# Reshaping a nanobody against a Luteimonas surface adhesin

The target was a surface-adhesin E family protein from Luteimonas.

Target sequence: MTRLPPLLASLALLVTVAHTAQAARWLHVATTPGETVVEIDADAISGSGEQVQVWVRYLFGPDAGRVVAGQVAHQAVTLTRVDCGTRSSGVLESGYHDASGRVLRRQAYDAPRMEPIRQGSTMEAVAEQVCG

Starting nanobody, numbered sequentially along the chain: QVQLQESGGGSVQAGGSLKLSCAASGRSFSTAIMGWFRQAPGQDREFVATISWIGSTKYADSVKGRFTISRDNAKNTGYLQMNSLKPEDTAVYYCAAEVIDTPLSAPFDVYWGQGTQVTVSS

Here is the predicted structure of the unmutated complex.
Amino acid sequence: MTRLPPLLASLALLVTVAHTAQAARWLHVATTPGETVVEIDADAISGSGEQVQVWVRYLFGPDAGRVVAGQVAHQAVTLTRVDCGTRSSGVLESGYHDASGRVLRRQAYDAPRMEPIRQGSTMEAVAEQVCG
Amino acid sequence: QVQLQESGGGSVQAGGSLKLSCAASGRSFSTAIMGWFRQAPGQDREFVATISWIGSTKYADSVKGRFTISRDNAKNTGYLQMNSLKPEDTAVYYCAAEVIDTPLSAPFDVYWGQGTQVTVSS
Repeated sequence: MTRLPPLLASLALLVTVAHTAQAARWLHVATTPGETVVEIDADAISGSGEQVQVWVRYLFGPDAGRVVAGQVAHQAVTLTRVDCGTRSSGVLESGYHDASGRVLRRQAYDAPRMEPIRQGSTMEAVAEQVCG
Repeated sequence: QVQLQESGGGSVQAGGSLKLSCAASGRSFSTAIMGWFRQAPGQDREFVATISWIGSTKYADSVKGRFTISRDNAKNTGYLQMNSLKPEDTAVYYCAAEVIDTPLSAPFDVYWGQGTQVTVSS
């Protein structure tokens, strides 16, 4: 057998990075009138001061699927900015998937449109979990 | 601004009927899921009925056969016809709208009305 290069130590480090990428923990924060389940990735909340970013997952209810690129999306995942001080939120990135997990659309935004968080909204439930 | 306003609540004797309305303003809800929920004092808010934008309906078991949800998209209004009312139906009734057609750059969105009281006496 030829000499194994020191790249095996580098491959082990890449494996540990892949394992941390698999460590998403979806915390339930709300179920909507249309039976859409709203969750956050509790292990990937980031940011400083009063601004945080969190991944929000929407598992759409049976009649709540959004039409995206001519197809019904069964779930969405958004990278959401929450400003805990102004009580506002906006979307930095969105991804929409069909029932088989196929990506229908993915989009990122340089400057999210920050909107006030309304009482009773899904974003109020998210803010209650990430602002504190 | 976007608002949902319930009306048609009141007092009625057991066996009577009421029709609730949920008038929406500030945007069209023709592609929303509209729903009715109720809350009695000291209890959690409970599901009553929903109607999807294509007219598909769901009902709580406690109201099936007595209540009918409907919508009139031209009037931007949802309805709940409540027949054969029982004292157990006494609650504040809330309209909800789950918006599914927001821009992809906007969060998923749910609106609630302020509620209307329904009282059913024996």

All structures and changes in binding described here were predicted by computation, and none was measured.

## CDR2 and its neighbours

We begin with the swap W53S in the nanobody's CDR2, where the tryptophan only grazed target D63. The mutant was predicted to bind worse than the starting design, which remained our reference. The serine lay loosely near target G65, R66 and V67, and the binder shifted, losing packing between its S52 and target D63. A bulky residue at 53 may have helped hold the pose.

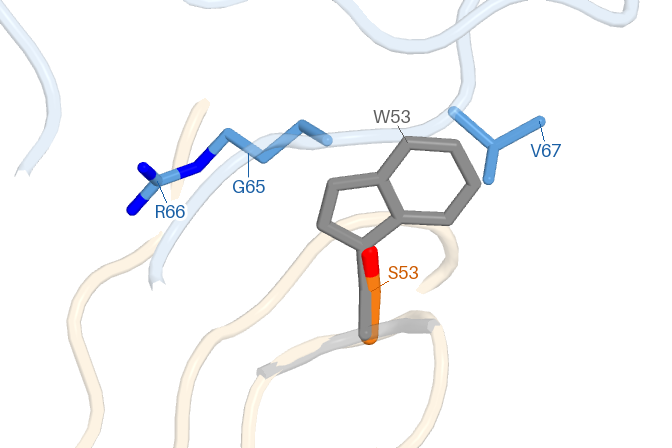
W53S near target G65, R66 and V67, with the old binder laid onto the new pose (old side chain gray, new orange, target residues blue). Only one of the repeated predictions is pictured each time, with dashes for its possible hydrogen bonds; the description keeps to bonds found in a majority of the models.

Next came W53Y, which put a smaller ring in that same loose spot beside target D63. Predicted binding was improved, and this mutant became the reference. The tyrosine also just brushed D63, so the contacts did not explain the gain. Perhaps it kept useful aromatic bulk while fitting the loop more easily.

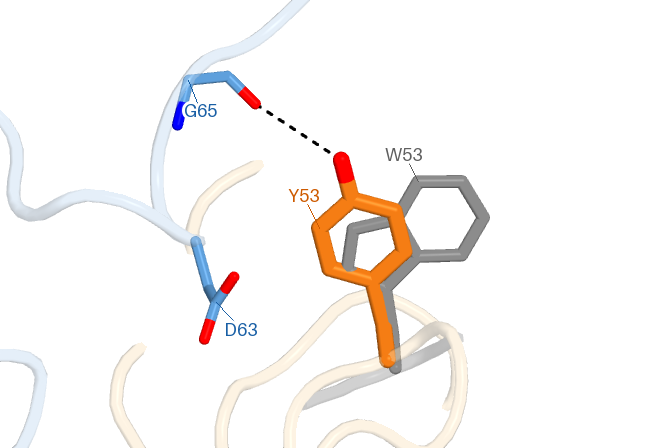
W53Y beside target D63 and G65.

The third mutant combined Y53S and S56T, both at the edge of target D63, with S105N and P107G in CDR3. Binder S105 had made a backbone hydrogen bond to target Y109, and P107 had rested on target V91 and M123. Predicted binding fell sharply. The pose moved, that hydrogen bond disappeared, and the glycine hardly reached V91, although binder S53 and T56 found new contacts. Losing both an aromatic ring and a rigid proline plausibly loosened the loops.

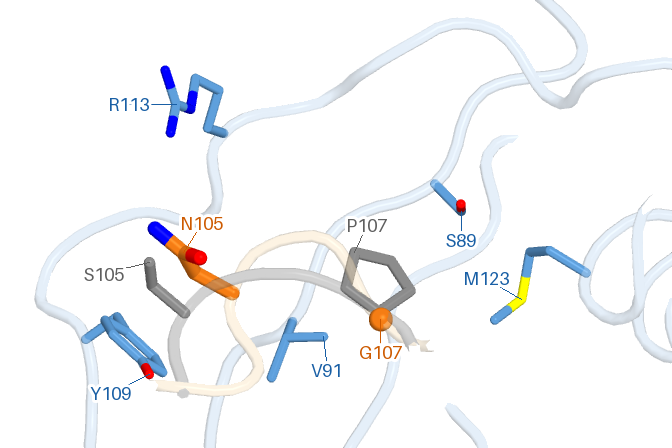
S105N and P107G with target V91, Y109 and M123.

## The end of CDR3 and target R118

Now consider D109L with V110N. Binder D109 had formed a salt bridge with target R118, while V110 lay against target T32 and P33 and bonded to R118 through its backbone. The pair was predicted to weaken binding greatly, and no reliable pose emerged. Removing a charge partner and making a hydrophobic contact polar could each have been costly.

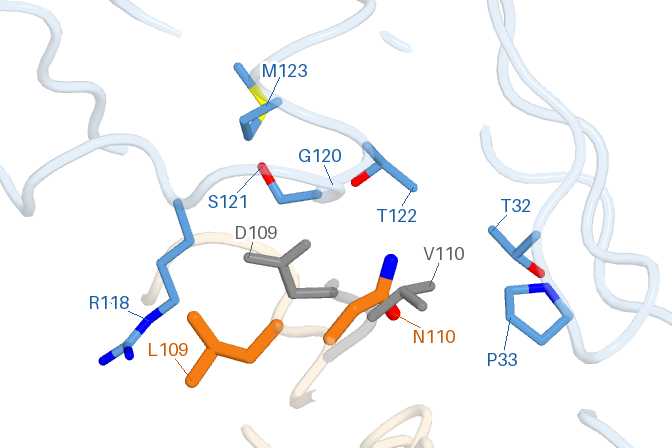
D109L and V110N with target T32, P33, R118 and T122.

Another mutant carried I33S in CDR1 together with I100T, D109E and Y111H. Both isoleucines had touched target A64, with I33 also reaching G34 and D63, while binder D109 and Y111 had engaged target R118. This design was predicted to bind far worse. Its placement was uncertain, so lost hydrophobic packing was only one possible cause among the four swaps.

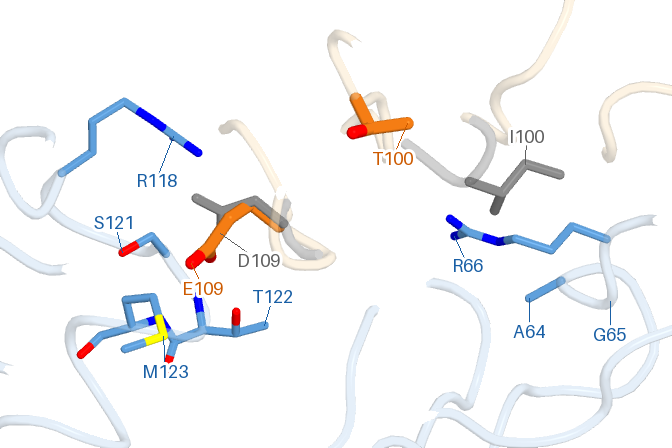
I100T and D109E near target A64, R66 and R118, with the mutant laid onto the earlier pose.

S52M and Y111D then changed a CDR2 serine that sat against target D63 and the tyrosine that leaned on target R118. Predicted binding was greatly reduced, with no dependable structure to inspect. Methionine may have crowded a small site, or aspartate may have been a poor substitute for the ring.

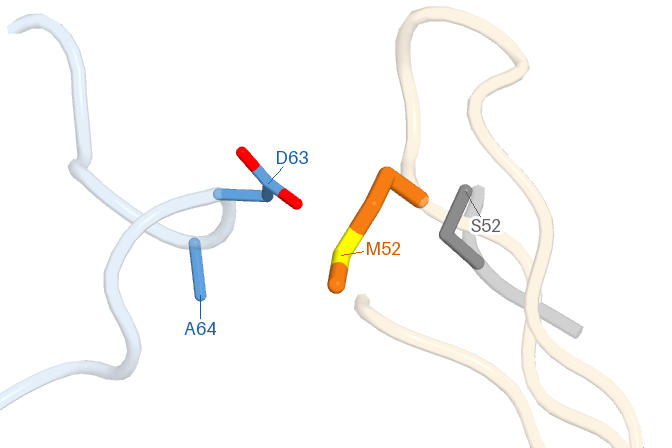
S52M beside target D63 and A64.

The single swap Y111L let us look at that tyrosine on target R118 in isolation. It was expected to reduce affinity substantially. Leucine still touched the arginine, but neighbouring binder V110 lost its backbone hydrogen bond to it. Aromatic rings can stack against arginine's flat, charged end, so the tyrosine may have held R118 in position for that bond.

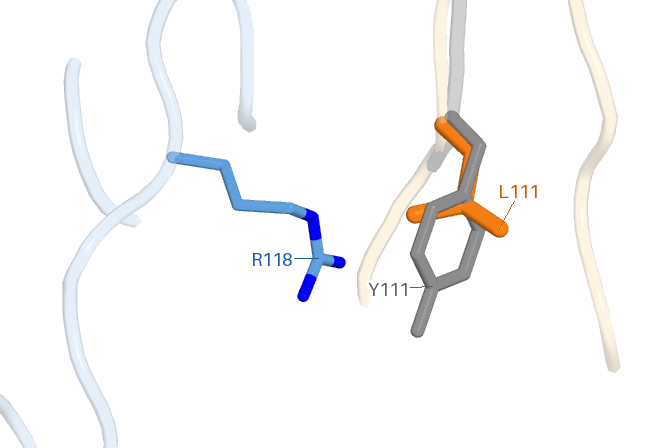
Y111L against target R118.

Y111D returned alongside I100V, whose isoleucine had touched target A64 and made a backbone hydrogen bond to target R66. The mutant was predicted to bind much worse, leaving the W53Y design as the reference. Valine kept those contacts. Binder D111 replaced the ring's packing with a salt bridge to target R118, but binder D109 lost its own, suggesting that the added acid merely competed for the same partner.

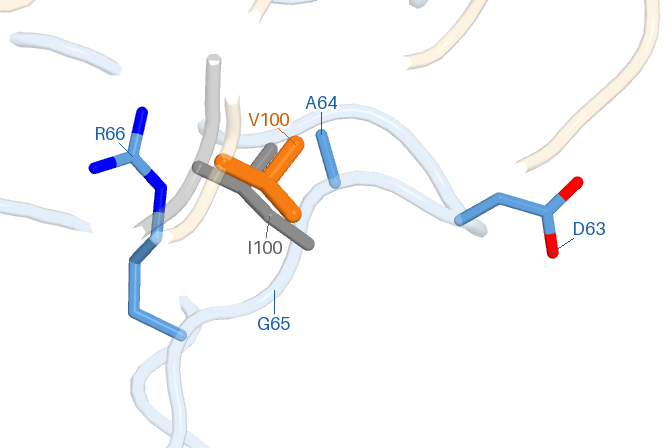
I100V with target D63, A64, G65 and R66.

## CDR3 and the target's aromatic patch

The following mutant brought together I54L, D101N, A106P and F108K. Binder I54 had no lasting contact, D101 and A106 only skimmed target R66 and V91, respectively, and F108 lay against target T36, Y58 and F60. The combination was predicted to strengthen binding, and all four swaps entered the reference.

Lysine kept the phenylalanine's contacts, presumably through its long hydrocarbon stem. Binder N101 gained a backbone hydrogen bond to target R66, P106 met target M123, and P107 reached target F60 and A76. Binder L104 moved from target Y96 and R105 to Y109, which lost its bond to binder S105. The added proline may have stiffened a favorable loop shape, though no swap was tested alone.

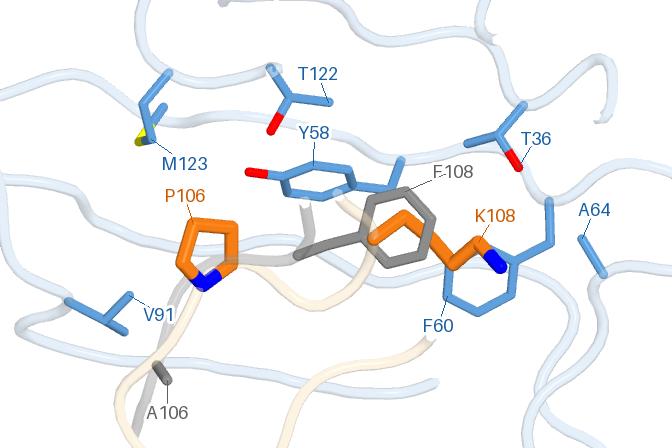
F108K and A106P with target T36, Y58, F60 and M123.

On that background came K58Y, P107E, K108R and V110L. Binder K58 had paired with target E35, P107 had nestled among target Y58, F60, A76, T78 and Y96, K108 had touched target T36, Y58 and F60, and V110 had covered target T32 and P33. Predicted binding was reduced, so the reference stood. In a shifted pose, binder R108 and L110 made new hydrogen bonds, but the E35 salt bridge was gone and E107 lay on target M123 instead. A charged glutamate probably suited the aromatic patch less well than proline.

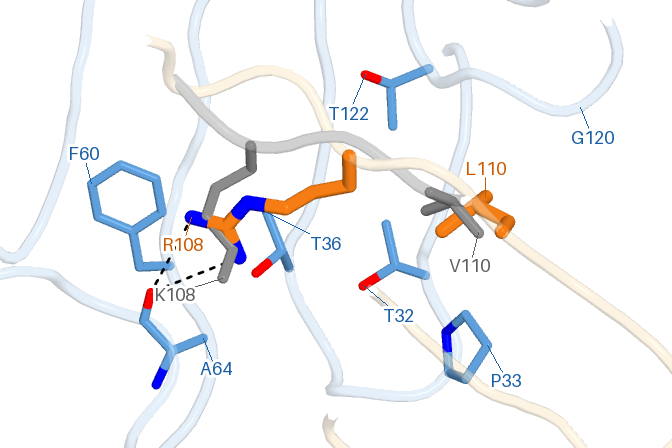
K108R and V110L with target T32, P33, F60, G120 and T122.

## Polar contacts around target E35, T36 and R118

Let us turn to I33L, K58G, E98D and L104V. Binder I33 had touched target G34 and A64, K58 had paired with target E35, and L104 had rested on target Y109. Binder E98 had hydrogen-bonded to target T32, T36 and the G34 backbone. A large loss of affinity was predicted, and the binder could not be placed with confidence. Glycine could not supply the salt bridge, and the shorter aspartate may have fallen short of glutamate's partners.

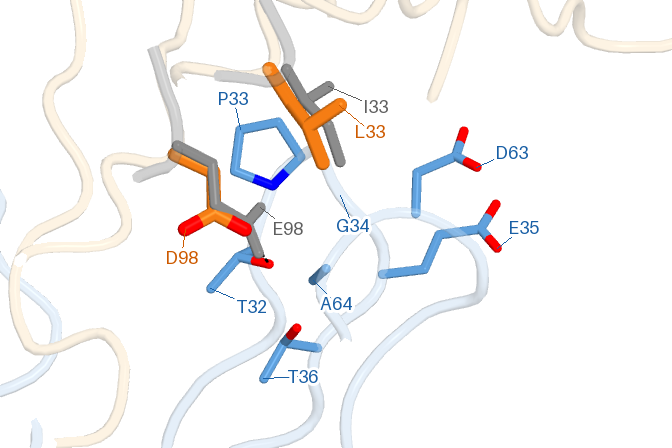
E98D and I33L with target T32, G34, T36 and A64.

E98V and V110I altered that same hydrogen-bonding glutamate and the valine over target T32 and P33. This mutant, too, was predicted to bind far worse and gave no trustworthy pose. A valine side chain cannot form hydrogen bonds, making E98V the natural suspect, although extra bulk at 110 could have contributed.

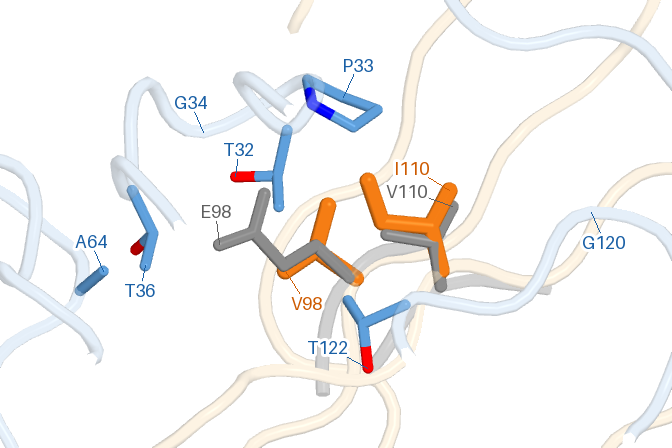
E98V and V110I near target T32, P33, G34 and T36, with the mutant laid onto the earlier pose.

In CDR2, S52D and K58R replaced the serine against target D63 and the lysine paired with target E35. Together they were predicted to weaken binding severely. The pose was unresolved, but arginine preserved the positive charge, so repulsion between the new aspartate and target D63 seemed the likelier explanation.

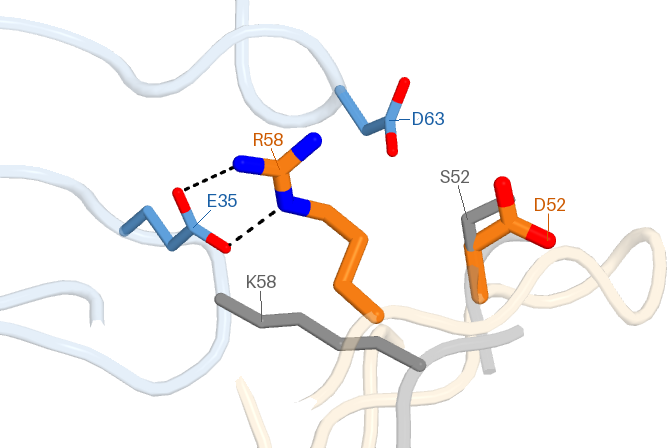
K58R and S52D with target E35 and D63.

The next pair was I100T and D109Y. In the reference, binder I100 leaned on target R66, while D109 bridged to target R118 and hydrogen-bonded to target T122. Predicted binding dropped steeply, again without a convincing pose, and the reference was kept. Every mutant that replaced D109 had fared badly, hinting that both its charge and its length mattered, though each carried other swaps.

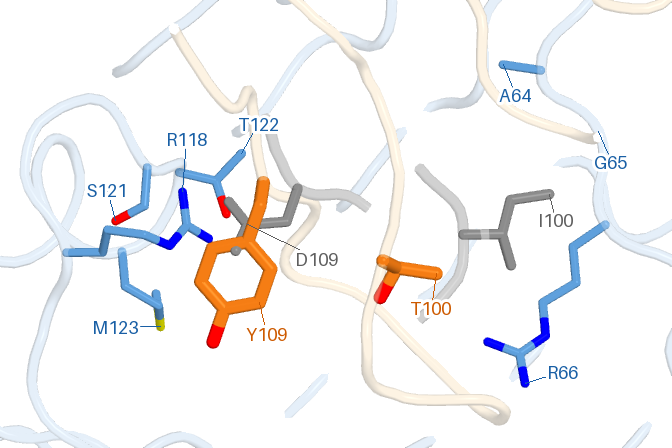
I100T and D109Y near target R66, R118 and T122, with the mutant laid onto the earlier pose.

## CDR3 along target A64 and R66

P103Y was then paired with K108R. The proline had only lightly contacted target R66 and Y109, and the lysine had lain across target T36, Y58 and F60. These swaps were expected to enhance affinity, and both were carried forward. Binder Y103 settled against target Y109, while R108 hydrogen-bonded to target T36 and the A64 backbone. Either the broader ring or arginine's polar reach could have helped. K108R had also appeared in a mutant predicted to bind worse, so the accompanying swaps evidently mattered.

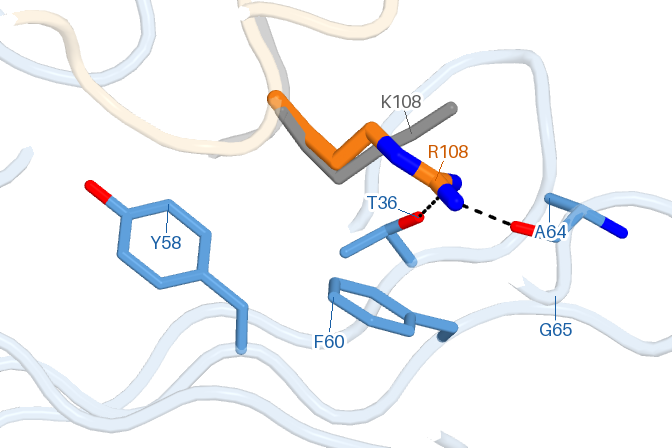
K108R among target T36, Y58, F60 and A64.

I100S and Y111F changed the isoleucine on target R66 and the tyrosine on target R118. The mutant was predicted to bind better and became the reference. Phenylalanine kept the R118 contact, suggesting that the hydroxyl was dispensable. Serine scarcely touched target A64, but binder N101 regained a backbone hydrogen bond to target R66, and Y103 gained packing against target R66 and Y96. The smaller residue may have let the loop settle, though the two swaps were not separated.

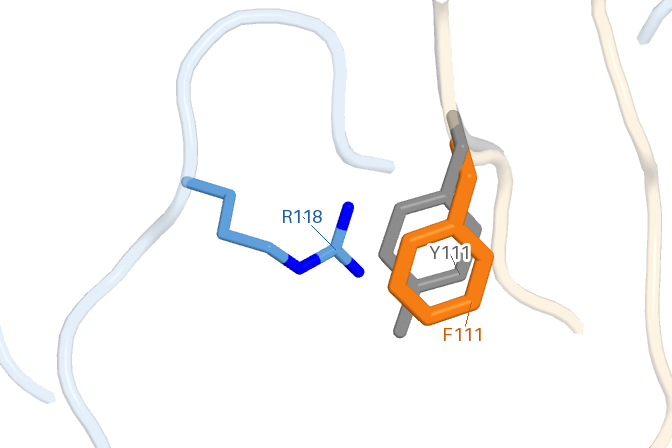
Y111F against target R118.

## The interface as a whole

That mutant was the best design overall, with a confidently modelled interface and predicted binding far better than at the start. It carried W53Y, I54L, I100S, D101N, P103Y, A106P, F108R and Y111F.

Final sequence: QVQLQESGGGSVQAGGSLKLSCAASGRSFSTAIMGWFRQAPGQDREFVATISYLGSTKYADSVKGRFTISRDNAKNTGYLQMNSLKPEDTAVYYCAAEVSNTYLSPPRDVFWGQGTQVTVSS

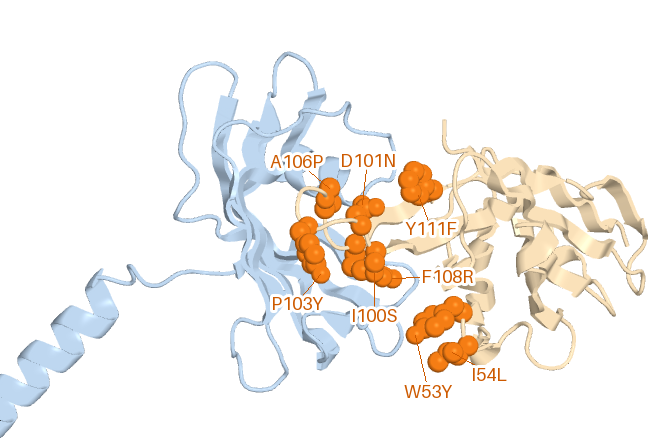
The final complex, with the target pale blue, the binder pale orange and the side chains that differ from the start as orange spheres.

So what did this target want? The predictions favored an interface carried mainly by CDR3. Its polar anchors were binder E98 against target T32, G34 and T36, and binder D109 against target R118 and T122, supported by the CDR2 lysine at 58 facing target E35. For packing, they favored a binder with tyrosine at 103, prolines at 106 and 107, a long side chain such as arginine at 108, and the original I33 and V110. Most of these preferences were inferred from combined swaps. Single swaps supported tyrosine at 53 and a ring at 111, where phenylalanine also served in combination.

The predictions argued against serine at binder position 53, leucine or aspartate at 111, and bulk or negative charge at 52 beside target D63. They also disfavored every combination that disturbed binder K58, E98, P107 or D109.